Engineer: The target is a bacterial DUF2769 domain-containing protein: MAVKPIPFNTETVMKCQCTKCPVQADSACVKGKMSGMKAAMMKNPLQKEDVPGMYCSTGRATCGDTDFSKMCICMTCPIWEEYKLAEGKPMGYFCRDGASM

The starting antibody Fv is: VH: EVQLVESGGGLVQPGRSLRLSCTASGFTIGEYYMDWVRQAPGKGLEWVAEIAPDNFAGHTEYAESVKGRFTISRDDSKSIVYLQMNSLRTEDTALYYCTRELLIDLLTSHSVVMDVWGKGTTVTVSS VL: DIQMTQSPSSVSASVGDRVTITCRASQSIGSYLNWYQQKPGKAPKLLIYKASKLQSGVPSRFSGSGSGTDFTLTISSLQPEDFASYFCQQVSIAPTTFGGGTKVEME

Predicted starting complex, target first:
Amino acid sequence: MAVKPIPFNTETVMKCQCTKCPVQADSACVKGKMSGMKAAMMKNPLQKEDVPGMYCSTGRATCGDTDFSKMCICMTCPIWEEYKLAEGKPMGYFCRDGASM
Amino acid sequence: EVQLVESGGGLVQPGRSLRLSCTASGFTIGEYYMDWVRQAPGKGLEWVAEIAPDNFAGHTEYAESVKGRFTISRDDSKSIVYLQMNSLRTEDTALYYCTRELLIDLLTSHSVVMDVWGKGTTVTVSS
Amino acid sequence: DIQMTQSPSSVSASVGDRVTITCRASQSIGSYLNWYQQKPGKAPKLLIYKASKLQSGVPSRFSGSGSGTDFTLTISSLQPEDFASYFCQQVSIAPTTFGGGTKVEME
């Protein structure tokens, strides 16, 4: 069954591990967003386009220079356990495959 | 008690290097933005550098006046933030503060404060 | 960068006086302004954030007002422990910038 919705807010962004994910490690697009992260966190509401993470909530990444041949670390993220993402789909690579359902 | 204590300041000649340390207690430094802010004699405060929380991969930013010469880093296990200062110039003479940034009012409108400061450590760059 | 012009640079006052300190930003910063107090040889201390919100543990004689470009810190009745330097900080536009400070000293 569907578990509770994954909110997109400053609290969940602070738990997200996507910024450490090998899939994003060599992306210049992601590095650019990282430079603006503090300003992005000040917006209310947050804009998903500003945040290089939370793809389990917001859908596929908008940065086009990520490397999906690299290992996904979604299962090590606190959000994975808290929102029981193992019970939904996809089973990782939310940045490629879209938000958890 | 939350506390920041800077050390490592001193008198150095132009072109030399110096490393400042900021020892934190009462909190986990990797959960916050940590900053260096300086005040030259007779001048106002100038932001120098920041290092992001661990969840933002420790991303760093620098003031244009120090970019390429200064490096902020941290050792989470020792609870120390560092400022490595290379190619020092006389205009780097200042009292250097370590600060913690806090994102405040997360549920309504968001802002940032420097809620914890050290007392500073003095760097004098002189021939 | 946003220039923060703080005035006056110093003020002589007596216990019980009302003291007003101003900051002006070179362009609009909304309400993204903080005020700090610093006594000689001590760490700076946050007083007010978001122009007017009082930090926990700060006496109610301190208040802040303003938005856009013009901001005011007011001490309604100066106490002996309030002799210190005060400075503002804008956090709207990177890099964060500070006012030049105001020293409040005994008359």
């Amino acid at each position: 069954m569907a578990v509770k919705p994954i909110p997109f807010n400053t609290e969940t962004v602070m738990k997200c591990q996507c910024t450490k994910c090998p899939v994003q490690a060599d992306s210049a697009c992601v590095k650019g967003k990282m430079s603006g992260m503090k300003a992005a966190m000040m917006k209310n509401p947050l804009q998903k386009e500003d945040v290089p993470g939370m793809y389990c909530s917001t859908g596929r990444a908008t940065c086009g220079d990520t490397d999906f041949s690299k290992m996904c670390i979604c299962m090590t993220c606190p959000i994975w356990e808290e929102y029981k993402l193992a019970e939904g789909k996809p089973m990782g690579y939310f940045c490629r495959d879209g938000a958890s359902m | 008690e939350v506390q920041l204590v800077e050390s490592g300041g001193g008198l150095v000649q132009p072109g030399r290097s110096l490393r400042l340390s900021c020892t934190a207690s009462g909190f986990t430094i990797g959960e916050y933005y940590m900053d260096w802010v300086r005040q030259a004699p007779g001048k106002g405060l100038e932001w120098v550098a920041e290092i992001a929380p661990d969840n933002f991969a420790g991303h760093t930013e620098y003031a244009e006046s120090v970019k390429g010469r200064f490096t902020i880093s941290r050792d989470d296990s020792k609870s120390i933030v560092y400022l490595q200062m290379n190619s020092l110039r006389t205009e780097d003479t200042a009292l250097y503060y370590c600060t913690r940034e806090l994102l405040i009012d997360l549920l309504t409108s968001h802002s940032v404060v420097m809620d914890v400061w050290g007392k500073g450590t003095t760097v004098t760059v002189s021939s | 960068d946003i220039q923060m012009t703080q005035s006056p640079s110093s003020v002589s006052a007596s216990v019980g006086d009302r003291v007003t300190i101003t900051c002006r930003a070179s362009q609009s910063i909304g309400s993204y302004l903080n005020w700090y107090q610093q006594k000689p040889g001590k760490a700076p201390k946050l007083l007010i954030y978001k122009a007017s919100k009082l930090q926990s543990g700060v006496p109610s004689r301190f208040s802040g007002s303003g938005s856009g470009t013009d901001f005011t810190l007011t001490i309604s009745s100066l106490q002996p422990e309030d002799f210190a330097s005060y400075f503002c900080q804008q956090v709207s536009i990177a890099p964060t910038t500070f006012g030049g400070g105001t020293k409040v000293e005994m008359e």

Analyst: Every structure and binding outcome here is a prediction, with no measurement behind it.

Engineer: Numbering sequentially along each chain, the first round is heavy E101R. What happens?

Analyst: Heavy Glu101 lies against target Lys38 and forms a salt bridge with it. Arginine brings a large predicted loss, and no reliable bound arrangement emerges. It probably turns attraction to that lysine into repulsion.

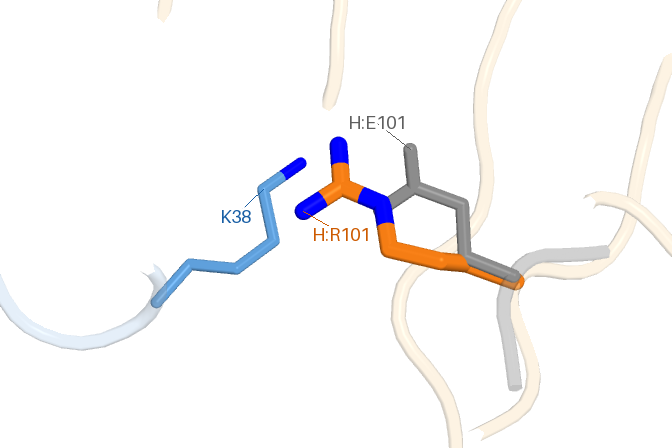
Heavy E101R is overlaid on the earlier pose by target Lys38, with the old side chain gray, the new one orange and the target's residues blue. The close-ups each come from a single predicted structure, whose polar contacts are dashed; only those that persist from model to model count as bonds in the text.

Engineer: What about heavy F56K with light Y32I?

Analyst: Heavy Phe56 nestles among target Val13, Met14, Met34, Met37 and Met41, while light Tyr32 meets target Met42. The pair is predicted to bind far more weakly and cannot be placed with confidence. Burying lysine in a greasy patch is plausibly costly, but neither substitution is isolated.

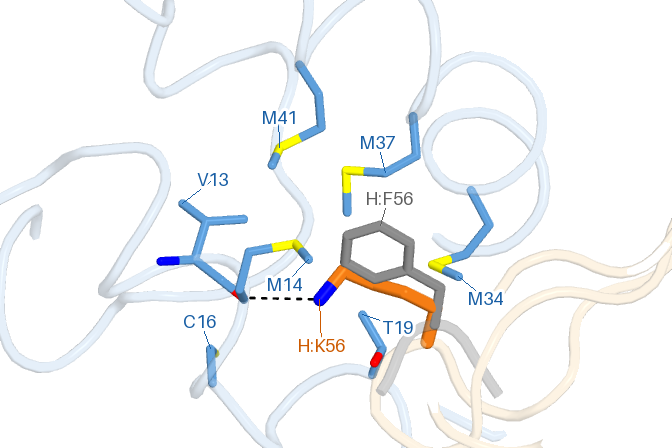
Heavy F56K is shown with target residues including Val13, Met14, Met34, Met37 and Met41.

Engineer: Heavy Thr108, in CDR-H3, hydrogen-bonds through its backbone to target Asn44. How does T108M fare?

Analyst: Predicted binding is about the same. Methionine keeps the bond, presumably because it needs no particular side chain.

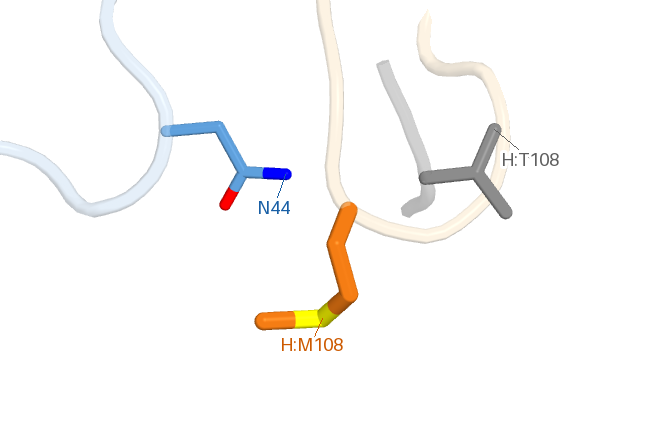
Heavy T108M appears beside target Asn44.

Engineer: And heavy L106G, in the same loop?

Analyst: That leucine has no stable target contact, and predicted binding holds level without it. Glycine has none either, so the side chain seems dispensable here.

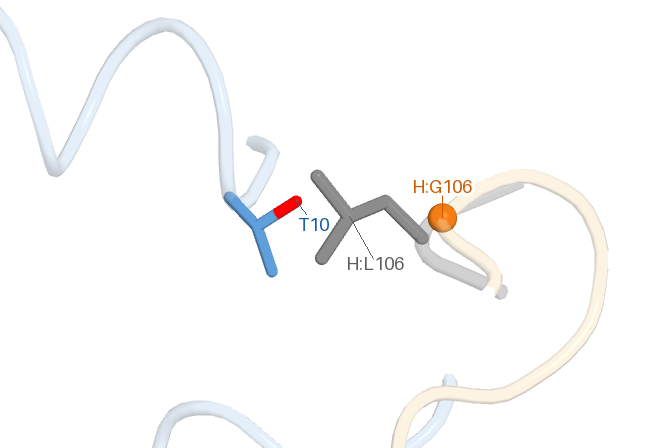
Heavy L106G is drawn with target Thr10.

Engineer: What comes of combining heavy E31F and S111F?

Analyst: Heavy Glu31 in CDR-H1 grazes target Met14, and heavy Ser111 in CDR-H3 grazes target Met42. The prediction is essentially unchanged. Heavy Phe31 finds no lasting contact, and heavy Phe111 only brushes Met42. Nearby, heavy Ser109 and His110 pick up target Met42 and Thr10, respectively, without evident benefit.

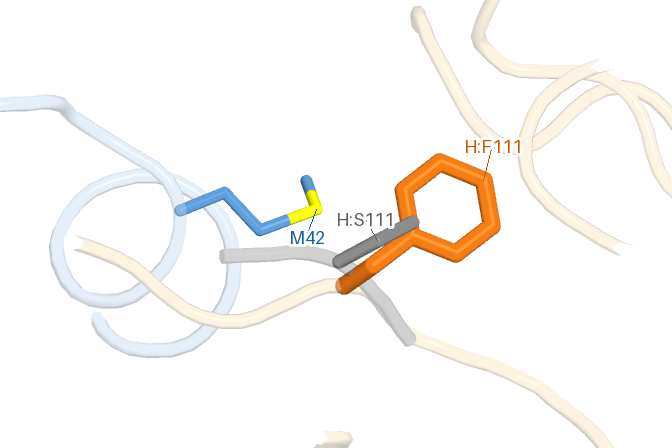
Heavy S111F appears with target Met42.

Engineer: Heavy Tyr33, in CDR-H1, rests against target Lys38. What does Y33W do?

Analyst: It gives a predicted gain and replaces the starting design as the reference. Tryptophan rests on the same lysine. Its broader ring may cover the lysine's hydrocarbon stem better, though the contacts alone don't explain the gain.

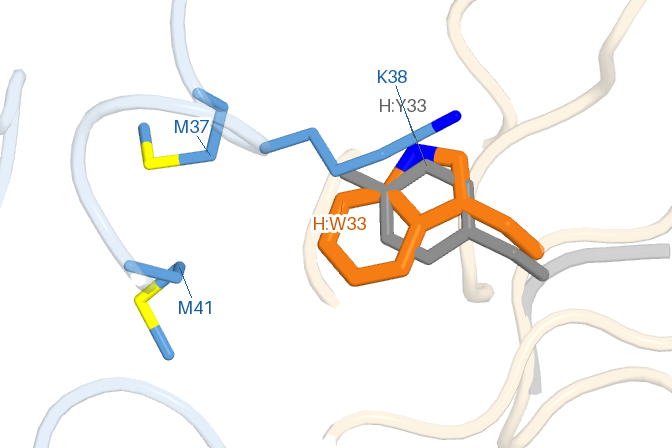
Heavy Y33W is shown with target Met37, Lys38 and Met41.

Engineer: How about heavy N55M with heavy E101Y?

Analyst: Heavy Asn55, in CDR-H2, hydrogen-bonds to the backbone of target Val13 and Met14, leans on Met14, and bonds through its own backbone to target Thr19. Heavy Glu101 pairs with target Lys38. This variant is a much poorer predicted binder. Methionine touches Val13 and Met14 but keeps only the Thr19 bond, while tyrosine scarcely reaches Lys38. The lost salt bridge is a likely cause, although both substitutions could contribute.

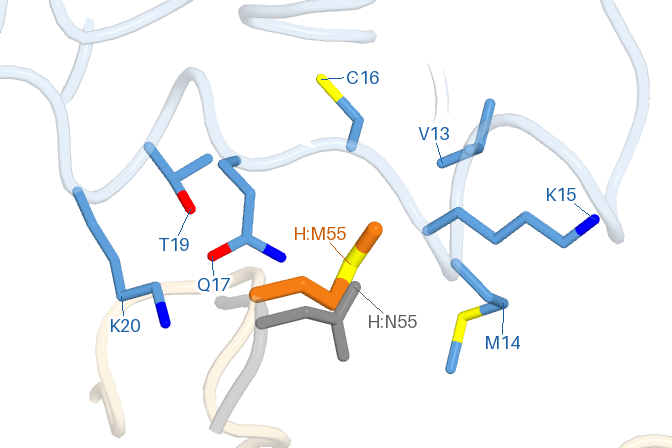
Heavy N55M is drawn with target residues including Val13, Met14 and Thr19.

Engineer: What if that asparagine, with those same contacts, changes alone, as heavy N55I?

Analyst: Predicted binding stays near the reference. Isoleucine lies along target Met14, Lys15, Cys16 and Gln17 and retains the backbone bond to Thr19. Packing may compensate for the missing hydrogen bonds, which adds to the suspicion against heavy E101Y in the previous round.

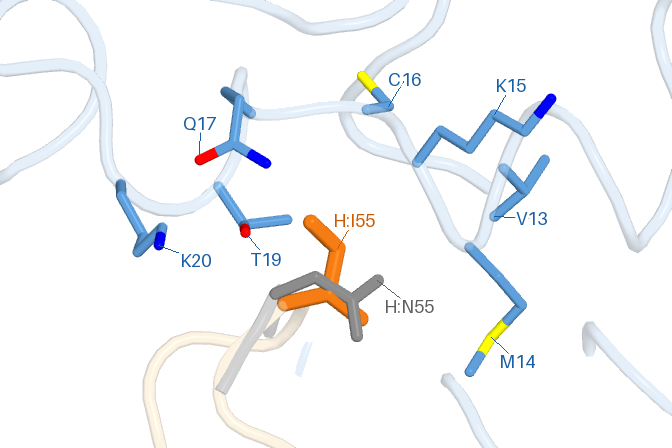
Heavy N55I appears with target Val13 through Gln17, Thr19 and Lys20.

Engineer: Heavy Ala57, also in CDR-H2, just brushes target Thr19 and Lys20. What follows from A57D?

Analyst: It is predicted to strengthen binding and joins heavy Y33W in the reference. Aspartate settles against Lys20, and heavy Trp33 now reaches target Met37. A negative charge beside the lysine probably helps, although no salt bridge is modelled for it.

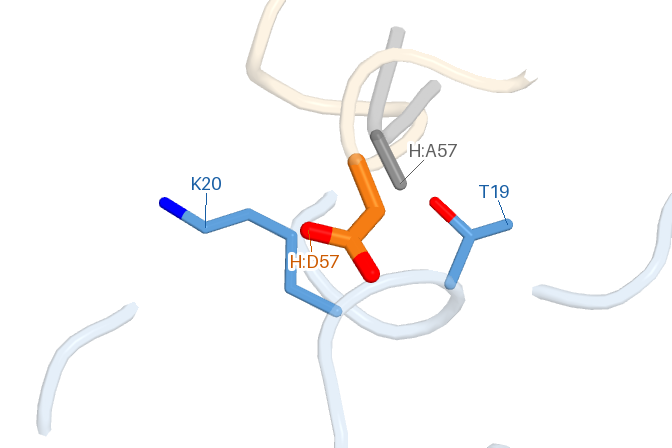
Heavy A57D is shown beside target Thr19 and Lys20.

Engineer: Back at heavy Ser111, which skims target Met42, what about S111K?

Analyst: The predicted loss is large. Lysine finds no stable partner. Heavy Leu103 gains target Lys38, but heavy Asp57 loses target Lys20 and light Tyr32 loses Met42. Since phenylalanine is tolerated here in the earlier pair, positive charge near a lysine-rich surface seems a likelier problem than size.

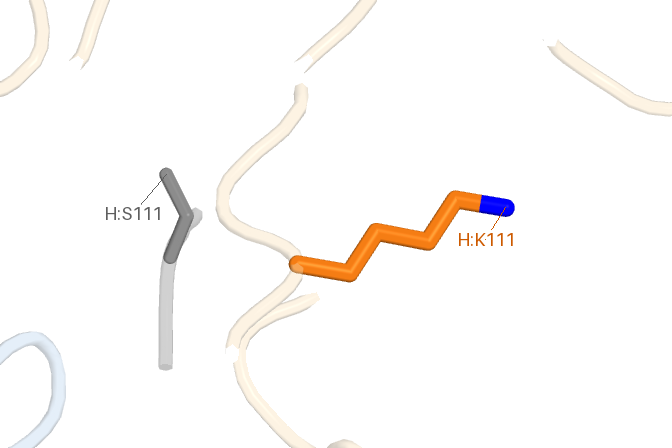
Heavy S111K is shown with the old binder overlaid on the new pose and no target residue near enough to draw.

Engineer: And heavy E31S, where glutamate grazes target Met14?

Analyst: There is no appreciable predicted change. Serine grazes it too, suggesting a peripheral position.

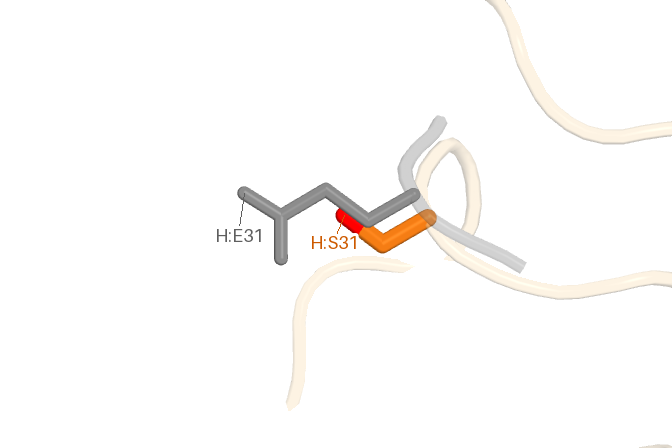
Heavy E31S appears with no target residue close enough to draw.

Engineer: Heavy Pro53, in CDR-H2, sits against target Met14. How does P53L compare?

Analyst: It comes out about even in predicted binding. Leucine keeps that contact while others shift: heavy Asn55 trades its bond to target Val13 for one to Gln17, heavy Phe56 gains target Met41, and heavy Trp33 loses target Met37. Such exchanges may cancel.

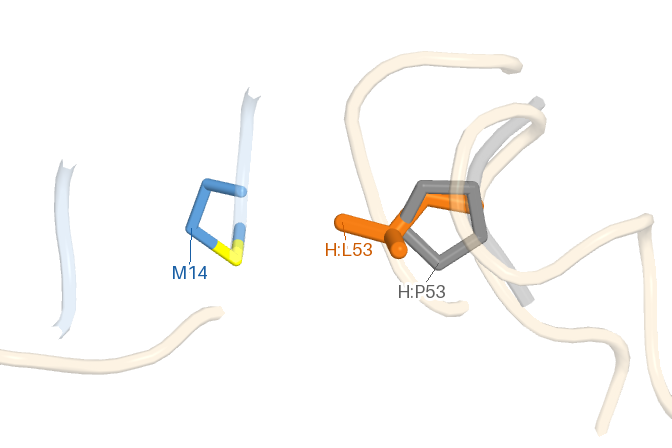
Heavy P53L is drawn beside target Met14.

Engineer: What does heavy L103F do in CDR-H3?

Analyst: The leucine contacts target Met41. Predicted binding hardly moves, even though phenylalanine touches both Met41 and target Lys38, and heavy Trp33 and Phe56 also reach Met41. Extra contact need not mean tighter predicted binding.

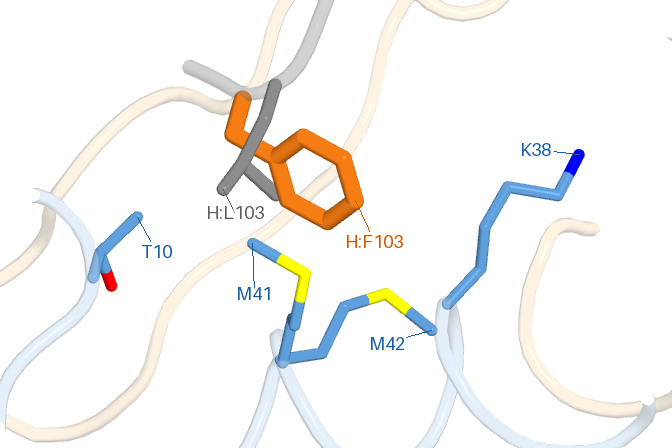
Heavy L103F appears with target Thr10, Lys38, Met41 and Met42.

Engineer: What about heavy H59Y together with light V91L?

Analyst: Heavy His59 in CDR-H2 leans on target Met34, and light Val91 in CDR-L3 skims target Met42. Together the substitutions are predicted to weaken binding. Leucine meets Met42 more fully, but tyrosine shifts to target Ser35, and Met34 contacts heavy Asp57 instead of heavy Phe56. Disturbed packing around Met34 may be responsible, though the two effects cannot be separated.

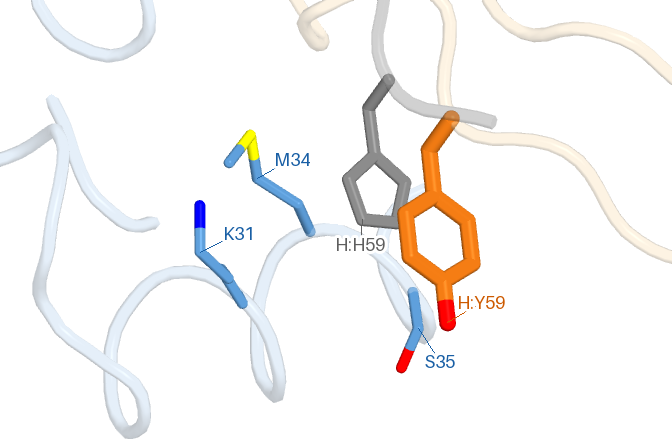
Heavy H59Y is shown with target Lys31, Met34 and Ser35.

Engineer: Heavy Asp54, in CDR-H2, forms a salt bridge with target Lys20. How does D54Y fare?

Analyst: It is predicted to bind much more weakly. Tyrosine lies against Lys20 but cannot pair with its charge. Heavy Trp33, Pro53 and Asn55 also lose contacts, so the bridge may help position the binder.

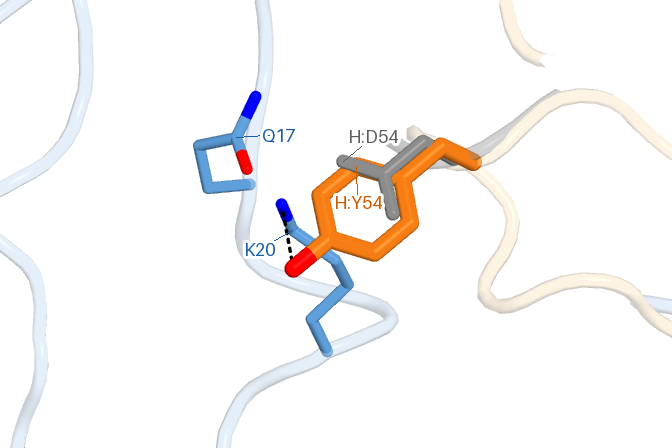
Heavy D54Y is drawn with target Gln17 and Lys20.

Engineer: And heavy D54L, replacing the same bridging aspartate?

Analyst: That is also a poorer predicted binder, though less drastically. Leucine hardly reaches target Lys20, heavy Asp57 loses that lysine, and heavy Glu61 loses its hydrogen bond to target Ser35, despite some new contacts elsewhere. Both replacements remove the negative charge, which is probably the shared cost.

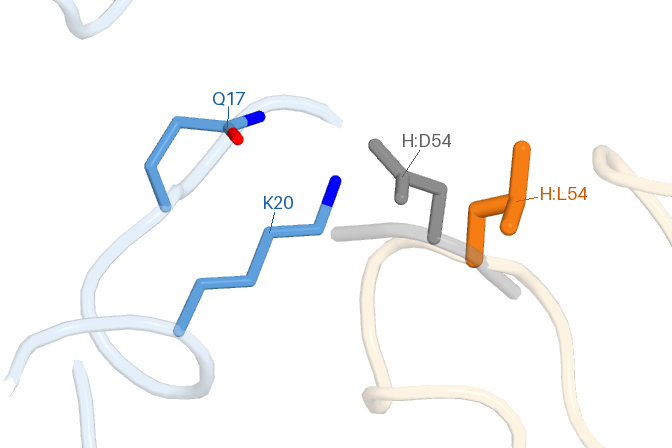
Heavy D54L appears with target Gln17 and Lys20.

Engineer: What happens with heavy D105L plus light V91I?

Analyst: Heavy Asp105, in CDR-H3, has no persistent target contact, while light Val91 skims target Met42. The pair is predicted to bind more tightly and becomes the reference. Leucine rests on target Thr10, heavy Leu106 gains a backbone hydrogen bond to target Asn44, and isoleucine still only skims Met42. A better-seated heavy loop could explain this, but neither substitution can be credited alone.

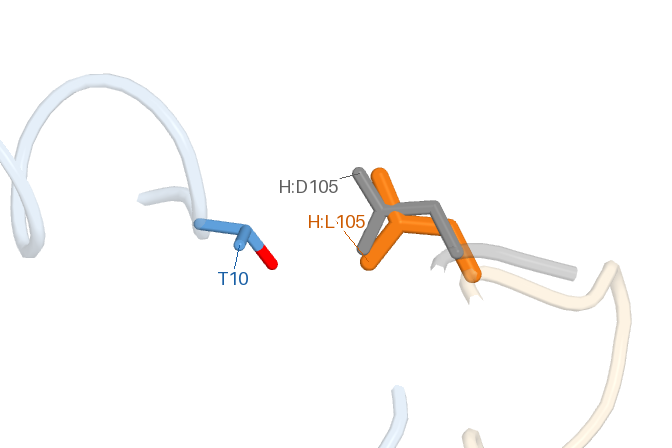
Heavy D105L is shown beside target Thr10.

Engineer: Heavy Gly58, in CDR-H2, makes no lasting target contact. What about G58S?

Analyst: Predicted binding is much the same, so the reference stands. Serine finds no partner either. Heavy Asp57 adds packing and a backbone bond to target Thr19, without apparent advantage.

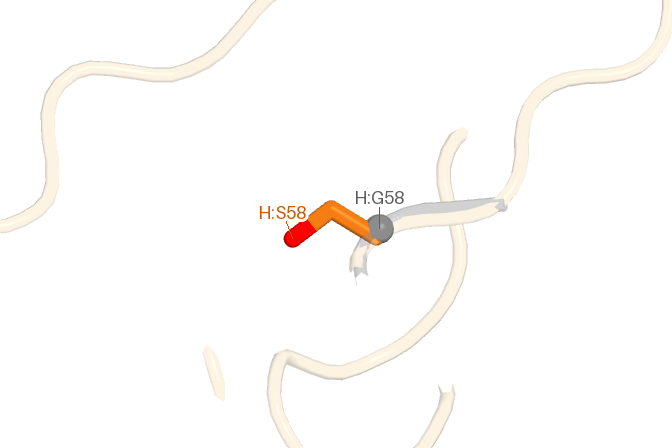
Heavy G58S is shown with no target residue within drawing range.

Engineer: Which design is best overall?

Analyst: The one carrying heavy Y33W, A57D and D105L with light V91I. It is a far better predicted binder than the start, with a confidently modelled interface: VH: EVQLVESGGGLVQPGRSLRLSCTASGFTIGEYWMDWVRQAPGKGLEWVAEIAPDNFDGHTEYAESVKGRFTISRDDSKSIVYLQMNSLRTEDTALYYCTRELLILLLTSHSVVMDVWGKGTTVTVSS VL: DIQMTQSPSSVSASVGDRVTITCRASQSIGSYLNWYQQKPGKAPKLLIYKASKLQSGVPSRFSGSGSGTDFTLTISSLQPEDFASYFCQQISIAPTTFGGGTKVEME

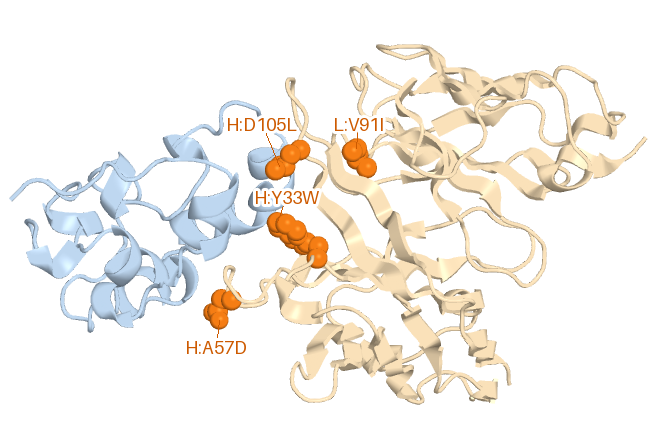
The whole final complex shows the target in pale blue and the binder in pale orange, with side chains changed from the start as orange spheres.

Engineer: So what does this target want from a binder?

Analyst: The predictions favor acidic side chains facing its lysines: heavy Glu50 and Glu101 at target Lys38, and heavy Asp54 and Asp57 at target Lys20.

They also favor aromatic and nonpolar cover for its methionine-rich helices. Heavy Phe56 fits among target Val13, Met14, Met34 and Met37, heavy Trp33 spans target Met37 and Lys38, and heavy Leu103 meets target Met41. Heavy His110, heavy Val112 and light Tyr32 surround target Met42. Heavy Leu105 at target Thr10 is favored in combination with light Ile91. Hydrogen bonds complete the site, from heavy framework Glu61 to target Ser35 and from the CDR-H3 backbone to target Asn44.

The predictions argue against removing the acids at heavy 54 and 101 or placing lysine at heavy 111. Lysine at heavy 56 and tyrosine at heavy 59 are suspect too, on paired evidence only. The substitutions tried at heavy 31, 58, 106 and 108, where side chains contact little, offer no predicted gain.